# Designing a minibinder for a DUF5655 domain-containing protein

Charged and polar groups give up water when a binder covers them, and an interface has to repay that cost. This site on a DUF5655 domain-containing protein from unclassified Acidobacteriota mixes arginines, glutamates and exposed loop backbone with nonpolar side chains. The problem is to match that mixed surface with a 63-residue minibinder.

Target sequence: MEIGIVRNRLTRAIAGARERTQQRRERTVTAGRAYEQFLEVVATPLARQIASSLKAEGYSFTVFTPGGGLRLANDRGRDDFIEFALDAASEPAQVVCRVSHTHGSRTLSDERPVKPHTPPDALTEEDVLAFLLDALEPWIER

Starting binder sequence: NLDRPLTEIEQDVLAEVIDAYEKYIYWADLADYYDDDEIYYEGEHRQWQFRLKLREFQKLLAQ

Predicted structure:
């Protein structure tokens, strides 16, 4: 193989690798910012409204905001909660929730997206409400 | 050679994995000292972030 062909193919490969690296860095920043805005503007206010409404009905939940997350925790124990995080490994990035519920001596847990294949900036208040109402069923159906 | 160097993307994600682990350990140690729900839940969230980031790194290495 001619040396000029090798050099040209190598140069293109290096440029492609650098572009992919830059694109990942940009996507990571963009997804993180969109997720932070989603938590602040949509998810946290809604979780606080739900916690207040649940308290009026006799269900004691508290809202916690760990760094980069949101947890709606039942006050009966540390294993009873719904928690949000960003999953940047998927394409597009998505918001995932852990749902952990104790029943007797068992703890049942699940991890699933709020809405599959949906980035944080495309999630609506209705999407989050529908998810939370479904996730809360084990506590309100007792 | 038997081993290969990490790509630049792999290096970036590994640094994120290490950062997530260090944050988890910081809050977990703090939770051992303070019996406080906010500190405890911070540690649990950081552990989950570490696992998510580790999963991303593992997927990248499998490519």
């Amino acid at each position: 193989m001619e040396i000029g062909i090798v050099r040209n193919r190598l140069t293109r490969a290096i440029a492609g690798a650098r572009e992919r690296t830059q694109q990942r860095r940009e996507r990571t920043v963009t997804a993180g910012r969109a997720y932070e805005q989603f938590l602040e503007v949509v998810a946290t206010p809604l979780a606080r409204q739900i916690a207040s409404s649940l308290k009026a009905e006799g269900y004691s939940f508290t809202v916690f905001t760990p760094g980069g997350g949101l947890r709606l925790a039942n006050d009966r124990g540390r294993d009873d909660f719904i928690e949000f995080a960003l999953d940047a490994a998927s394409e597009p990035a998505q918001v995932v929730c852990r749902v952990s519920h104790t029943h007797g001596s068992r703890t049942l847990s699940d991890e699933r997206p709020v809405k599959p294949h949906t980035p944080p900036d495309a999630l609506t208040e209705e999407d989050v409400l529908a998810f939370l109402l479904d996730a809360l069923e084990p506590w309100i159906e007792r | 050679n038997l081993d290969r160097p990490l790509t630049e993307i792999e290096q970036d994600v590994l640094a994120e994995v290490i950062d997530a682990y260090e944050k988890y350990i910081y809050w977990a140690d703090l939770a051992d000292y303070y019996d406080d729900d906010e500190i405890y839940y911070e540690g649990e969230h950081r552990q989950w972030q570490f696992r998510l980031k580790l999963r991303e790194f593992q997927k990248l290495l499998a490519q």

All structures and outcomes here are computed predictions, plausible but untested by experiment. Each trial makes an edit to the parent, meaning the best binder so far, and is compared with it.

## The target's helix and glycine-rich loop

Trial 1. Were the binder to carry E8D, how would it fare against the parent?

Result: Likely on par, so the parent stays. Glu8, in the binder's first helix, rests against target Thr21, and the shorter Asp does the same. The extra reach of glutamate appears unnecessary here.

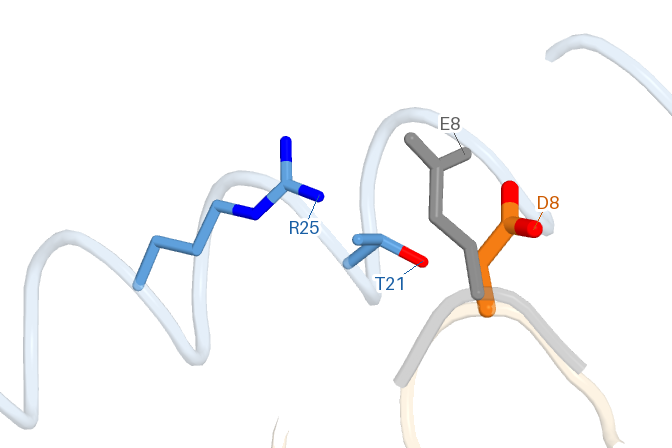
E8D beside target Thr21 and Arg25, with the old side chain in gray, the new one in orange and target residues in blue. Here and below, any dashes link polar atoms that lie close in one sampled model; the discussion ignores those that don't recur across predictions.

Trial 2. The E42Q variant and the parent bind about equally: true or false?

Result: False; the variant is predicted to bind worse. In the binder's second helix, Glu42 lies against target Pro66 and hydrogen-bonds to the backbone of target Gly67. Gln keeps these contacts, but binder Gln49 loses its own bond to Gly67. That indirect loss, or the missing negative charge, may account for the decline.

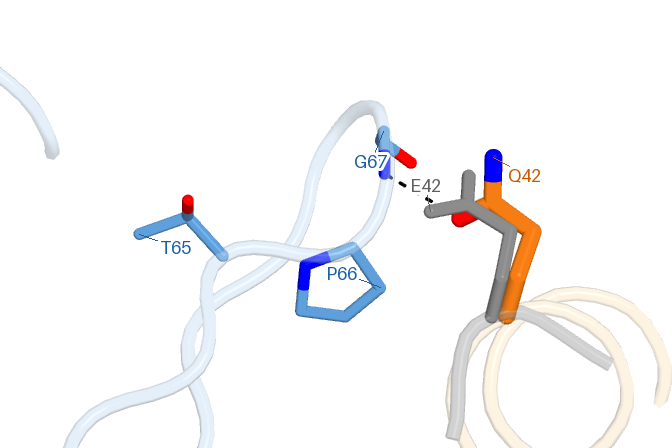
E42Q beside target Thr65, Pro66 and Gly67.

Trial 3. Does D12H raise binding?

Result: It doesn't; predicted binding falls sharply. Asp12, in the binder's first helix, forms a salt bridge with target Arg25, whereas His finds no stable partner. Binder Ile9 also loses target Arg20, binder Glu16 loses target Arg24, and binder Asp37 loses target Phe64. The acid may therefore help position the binder well beyond its own contact.

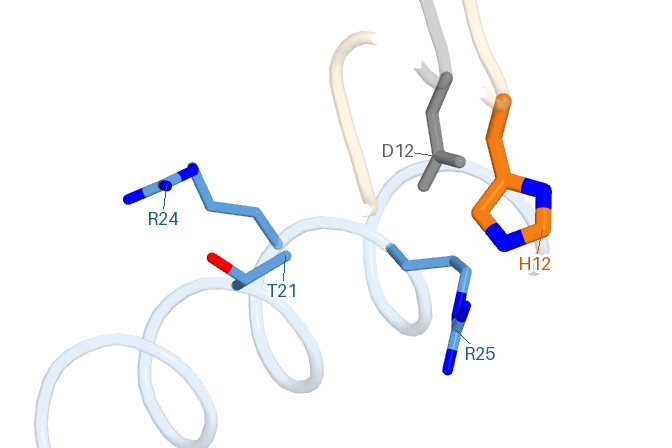
D12H beside target Thr21, Arg24 and Arg25.

## The target's strands and their surroundings

Trial 4. In which direction does W48K push binding?

Result: Steeply downward, in the prediction. Trp48, in the binder's second helix, spreads across target Glu83, Phe84, Ala85, Val96, Cys97, Arg98 and Glu111. With Lys, the binder cannot be placed reliably, so its new contacts are unknown. A thin, flexible chain probably cannot replace the broad indole ring, even with target acids nearby to attract its charge.

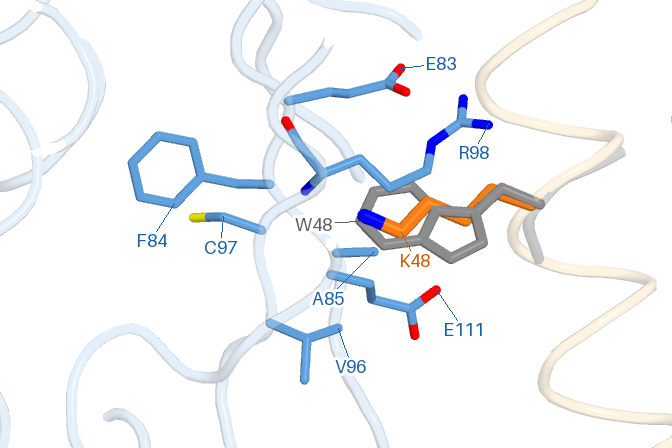
W48K, overlaid on the parent's pose, with target Glu83 to Ala85, Val96 to Arg98, and Glu111.

Trial 5. How would a binder carrying H45V compare with the parent?

Result: Likely far worse. Binder His45 fits against target Pro66, Gly68, Gly69, Glu83 and Ala85, hydrogen-bonding to the glycine backbones and to Glu83. The Val variant has no dependable modelled position. Its short, branched side chain cannot form hydrogen bonds, which suggests that nonpolar filling is insufficient at this junction of loop and strand.

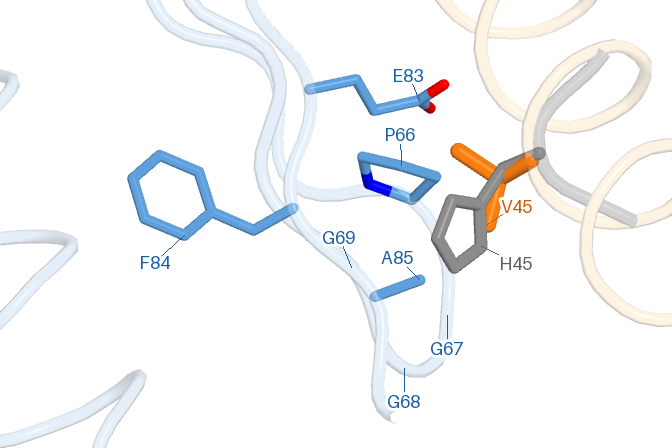
H45V, overlaid on the parent's pose, with target Pro66 to Gly69 and Glu83 to Ala85.

Trial 6. E38W leaves binding about where it is: true or false?

Result: True; predicted binding is about equal, and the edit is not kept. Glu38, early in the binder's second helix, leans on target Phe64, and so does Trp. The larger ring gains no new partner, so simply offering an aromatic group to Phe64 seems to add little from this position.

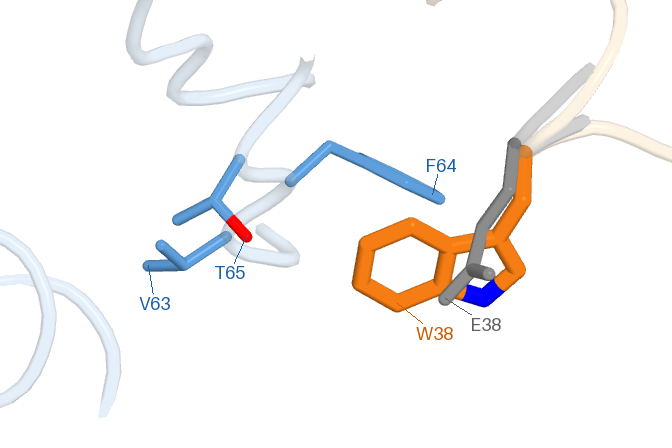
E38W beside target Val63, Phe64 and Thr65.

Trial 7. Does Y40I strengthen binding?

Result: It does, according to the prediction, and Y40I is carried forward in the new parent. Binder Tyr40 lies against target Arg78, while Ile only grazes it. Reduced contact does not explain the gain. Ile may suit this part of the second helix better, but that is conjecture.

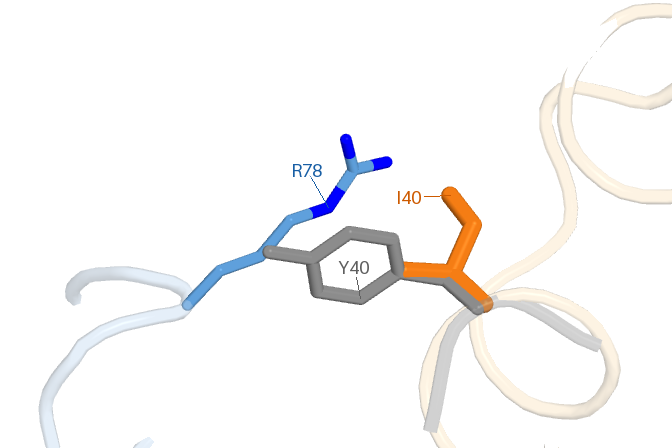
Y40I beside target Arg78.

## Charged partners and loop backbone

Trial 8. Which way does E16K move binding?

Result: Downward, as modelled. Glu16, in the binder's first helix, makes a salt bridge with target Arg24. Lys gives that up and merely brushes target Thr28. Binder Lys53 also ceases to sit near the like-charged Arg24, but any relief from repulsion apparently fails to offset the charge reversal.

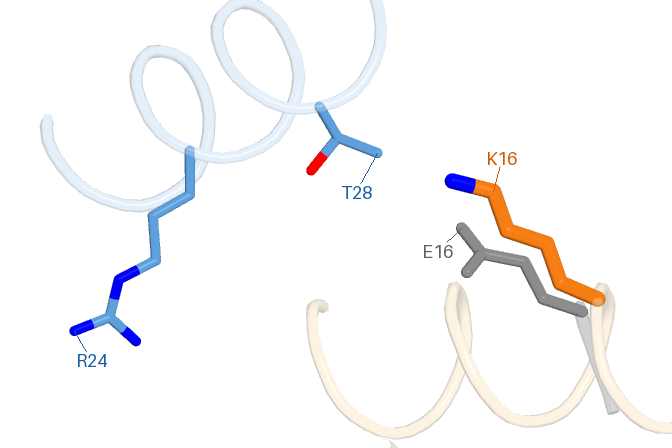
E16K beside target Arg24 and Thr28.

Trial 9. Were the binder to carry H45N, how would it fare?

Result: Likely far worse than the parent. Like His, binder Asn45 touches target Pro66 and hydrogen-bonds to target Glu83, and it adds a bond to the Pro66 backbone. However, it loses target Gly68, Gly69 and Ala85, while binder Arg46 and Gln49 lose target Gly67. Together with H45V, this suggests that the position needs the shape of the imidazole ring as well as its polarity.

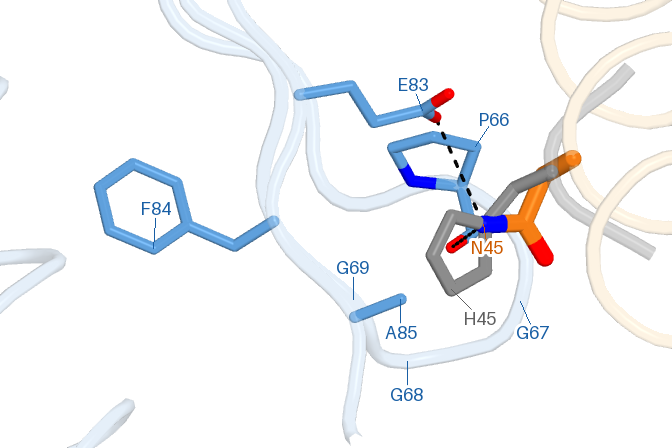
H45N beside target Pro66 to Gly69 and Glu83 to Ala85.

Trial 10. The E44W variant binds about as well as the parent: true or false?

Result: False; it is expected to bind much worse. Glu44, in the binder's second helix, pairs with target Arg71 in a salt bridge. With Trp, no trustworthy arrangement of the complex emerges. Lost charge pairing and added bulk are both plausible causes, and this edit cannot separate them.

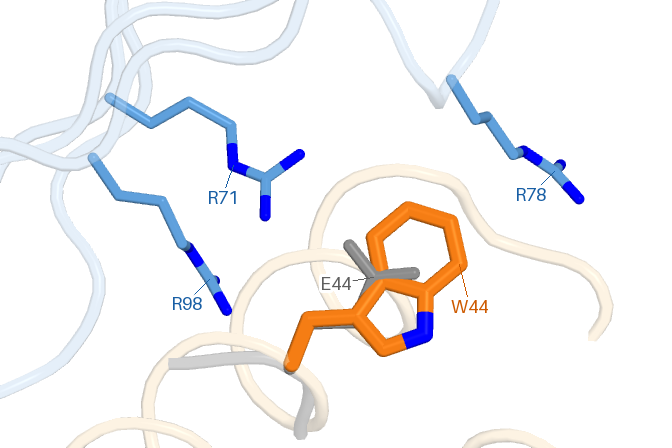
E44W, overlaid on the parent's pose, with target Arg71, Arg78 and Arg98.

Trial 11. Does E42F raise binding?

Result: No; it lowers predicted binding greatly. Binder Phe42 still meets target Pro66, but cannot make Glu's hydrogen bond to target Gly67. Binder Asp35, Asp37 and Arg46 also lose their respective contacts with target Arg78, Phe64 and Gly67. Since Gln keeps the bond and suffers less, both hydrogen bonding and charge may matter here.

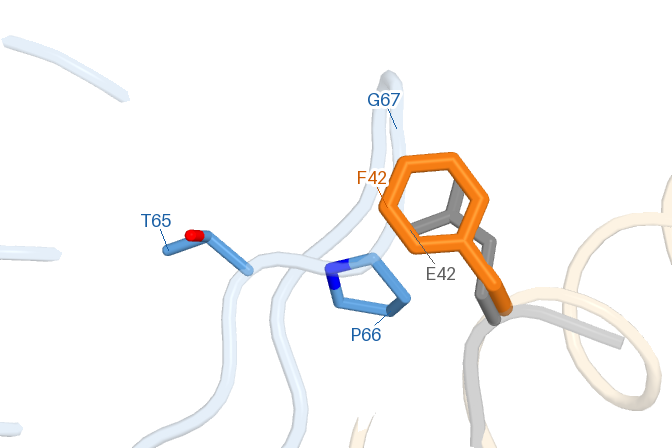
E42F beside target Thr65, Pro66 and Gly67.

Trial 12. In which direction does E16D push binding?

Result: Downward, by prediction. Binder Asp16 keeps the charge of Glu but loses the salt bridge to target Arg24 and makes no lasting contact. Binder His45 also parts from target Ala85, and binder Arg46 from target Gly67. Read alongside E16K, this implies that pairing with Arg24 takes sufficient length as well as a negative charge.

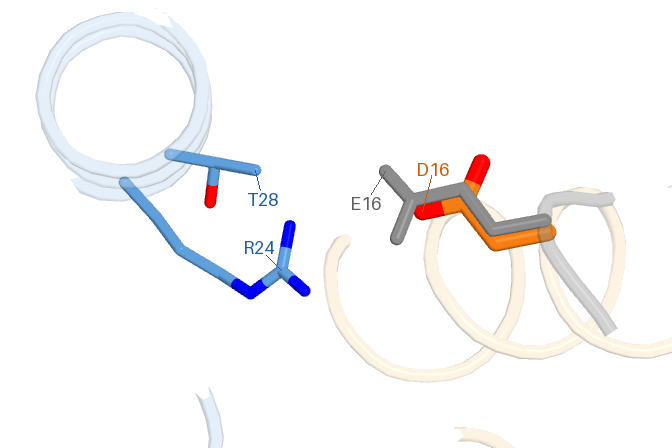
E16D beside target Arg24 and Thr28.

## Target Phe64 and the arginine patches

Trial 13. With Y41D, how would the binder compare with the parent?

Result: Likely much worse. Tyr41, in the binder's second helix, nestles against target Phe64, Arg71 and Arg78. The Asp variant's placement is too uncertain to assign contacts. An acid might seem a natural partner for these arginines, but they also offer flat surfaces for a ring, and losing that packing probably outweighs any attraction.

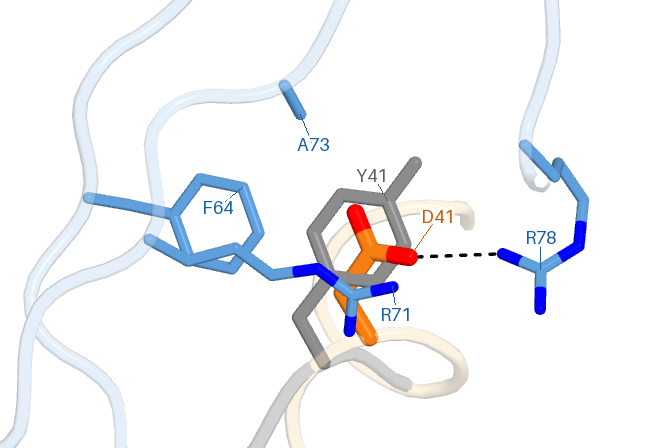
Y41D, overlaid on the parent's pose, with target Phe64, Arg71, Ala73 and Arg78.

Trial 14. The D12Y variant and the parent bind about equally: true or false?

Result: False; computed binding is weaker. Binder Tyr12 lies along target Arg25 in place of Asp's salt bridge. Binder Glu16 loses its bridge to target Arg24, and binder Lys53 no longer sits near that arginine. Retaining some contact may explain why Tyr costs less than His, though neither matches the acid.

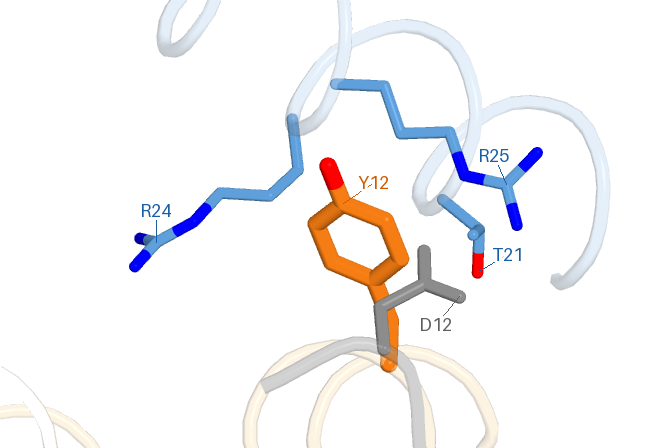
D12Y beside target Thr21, Arg24 and Arg25.

Trial 15. Does D37F improve binding?

Result: It doesn't; modelled binding drops. Asp37, near the start of the binder's second helix, touches target Phe64 and forms a salt bridge with target Arg78. Phe keeps only the Phe64 contact, and Asp35 in the binder's loop loses its bridge to Arg78 too. These neighboring acids may hold the arginine cooperatively.

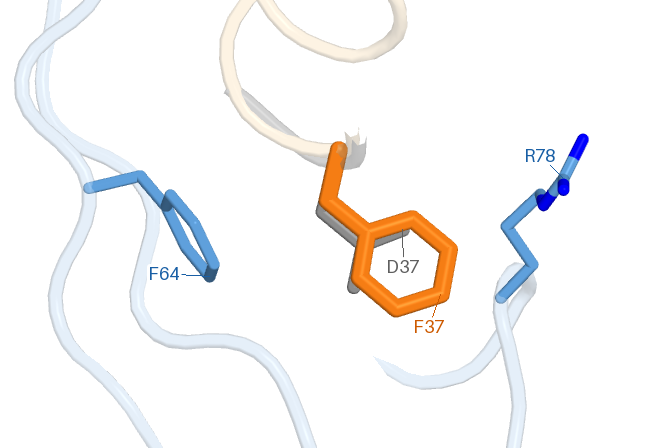
D37F beside target Phe64 and Arg78.

## Along the binder's second helix

Trial 16. Which way does R46F move binding?

Result: Upward, in the prediction, so R46F joins Y40I in the parent. Binder Arg46 and its Phe replacement both rest on target Gly67. Glycine leaves its backbone accessible to a flat ring, and removing a positive charge may also suit this arginine-rich site.

The contacts shift elsewhere too, so the cause is uncertain. Binder Ile9 gains contact with target Arg25, and binder Ile40 settles against target Arg78. Binder His45 trades its contacts with target Gly68 for a hydrogen bond to the backbone of target Pro66. Binder Glu16 loses its bridge to target Arg24, which suggests that this pairing is dispensable in some settings.

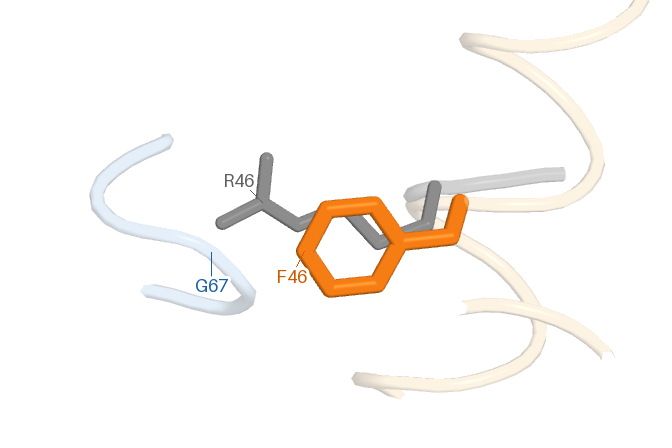
R46F beside target Gly67.

Trial 17. Were the binder to carry R55N, how would it fare against this parent?

Result: Likely about the same, and the parent is retained. Binder Arg55 forms a salt bridge with target Glu111, whereas Asn just skims target Ala89. Binder Ile9 also loses contact with target Arg25. The bridge seems to bring little net benefit, perhaps because water serves its charges nearly as well.

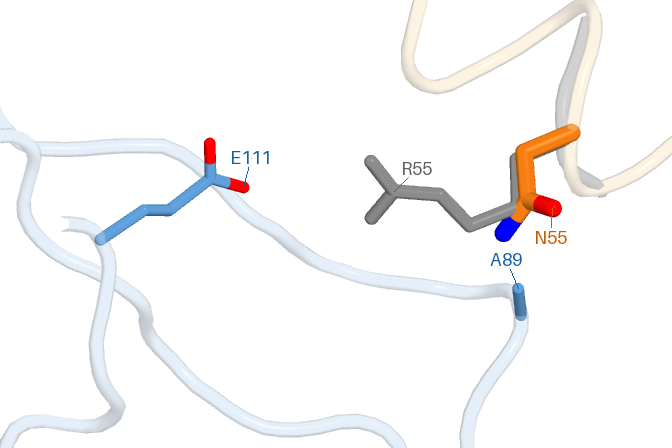
R55N beside target Ala89 and Glu111.

Trial 18. Y41Q leaves binding about unchanged: true or false?

Result: False; the variant is predicted to bind far worse. Binder Gln41 still reaches target Phe64 and Arg71 but lacks Tyr's contact with target Arg78, and binder Asp37 comes away from Phe64. As with Y41D, a smaller polar side chain seems unable to supply the ring's broad packing surface.

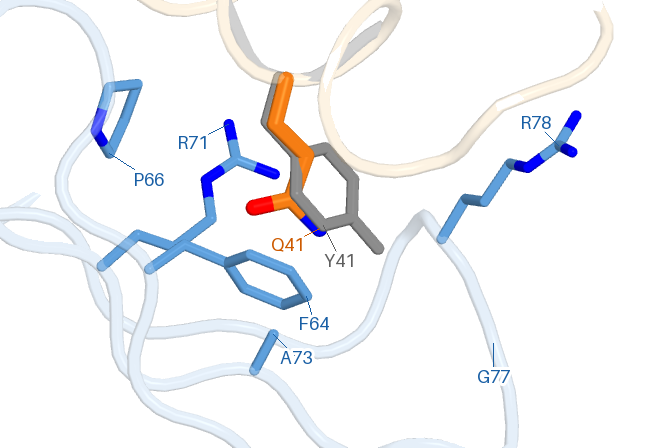
Y41Q beside target Phe64, Pro66, Arg71, Ala73, Gly77 and Arg78.

## The whole interface

The best design carries Y40I+R46F and is predicted to bind far better than the starting binder, with a confidently modelled interface.

Final binder sequence: NLDRPLTEIEQDVLAEVIDAYEKYIYWADLADYYDDDEIIYEGEHFQWQFRLKLREFQKLLAQ

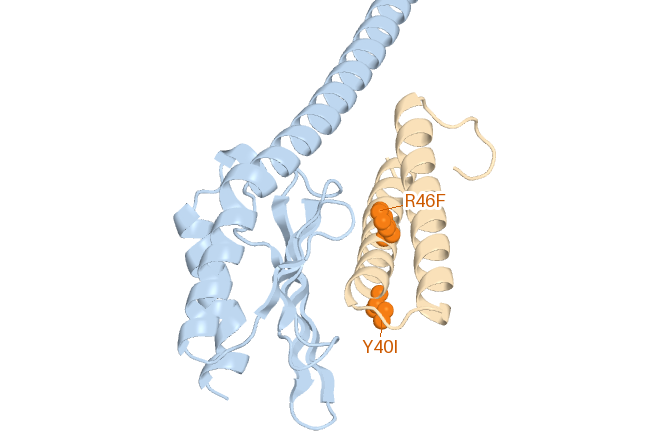
The final complex, with the target in pale blue, the binder in pale orange and the Y40I+R46F side chains as orange spheres.

The predictions favor an interface carried by rings on the binder's second helix. Binder Tyr41 supplies an aromatic face for target Phe64, Arg71 and Arg78. Binder His45 places a hydrogen-bonding ring between the target's glycine-rich loop and Glu83, and binder Trp48 covers the target's strands. Beside this core, the preferred binder residues are a branched, nonpolar Ile at position 40 and an aromatic Phe at position 46.

They also favor acids in particular places: binder Asp12 for target Arg25, binder Asp37 for target Arg78, binder Glu44 for target Arg71, and binder Glu42 for the backbone of target Gly67. At binder position 16, Glu is preferred to Lys or Asp, although those comparisons precede R46F and its salt bridge is absent from the final design. Binder positions 8, 38 and 55 each tolerate the one alternative tried.

On these predictions, a designer should avoid replacing the core rings with smaller or more flexible side chains, and avoid trading the well-placed acids for neutral or aromatic ones, even when the replacement still touches the target.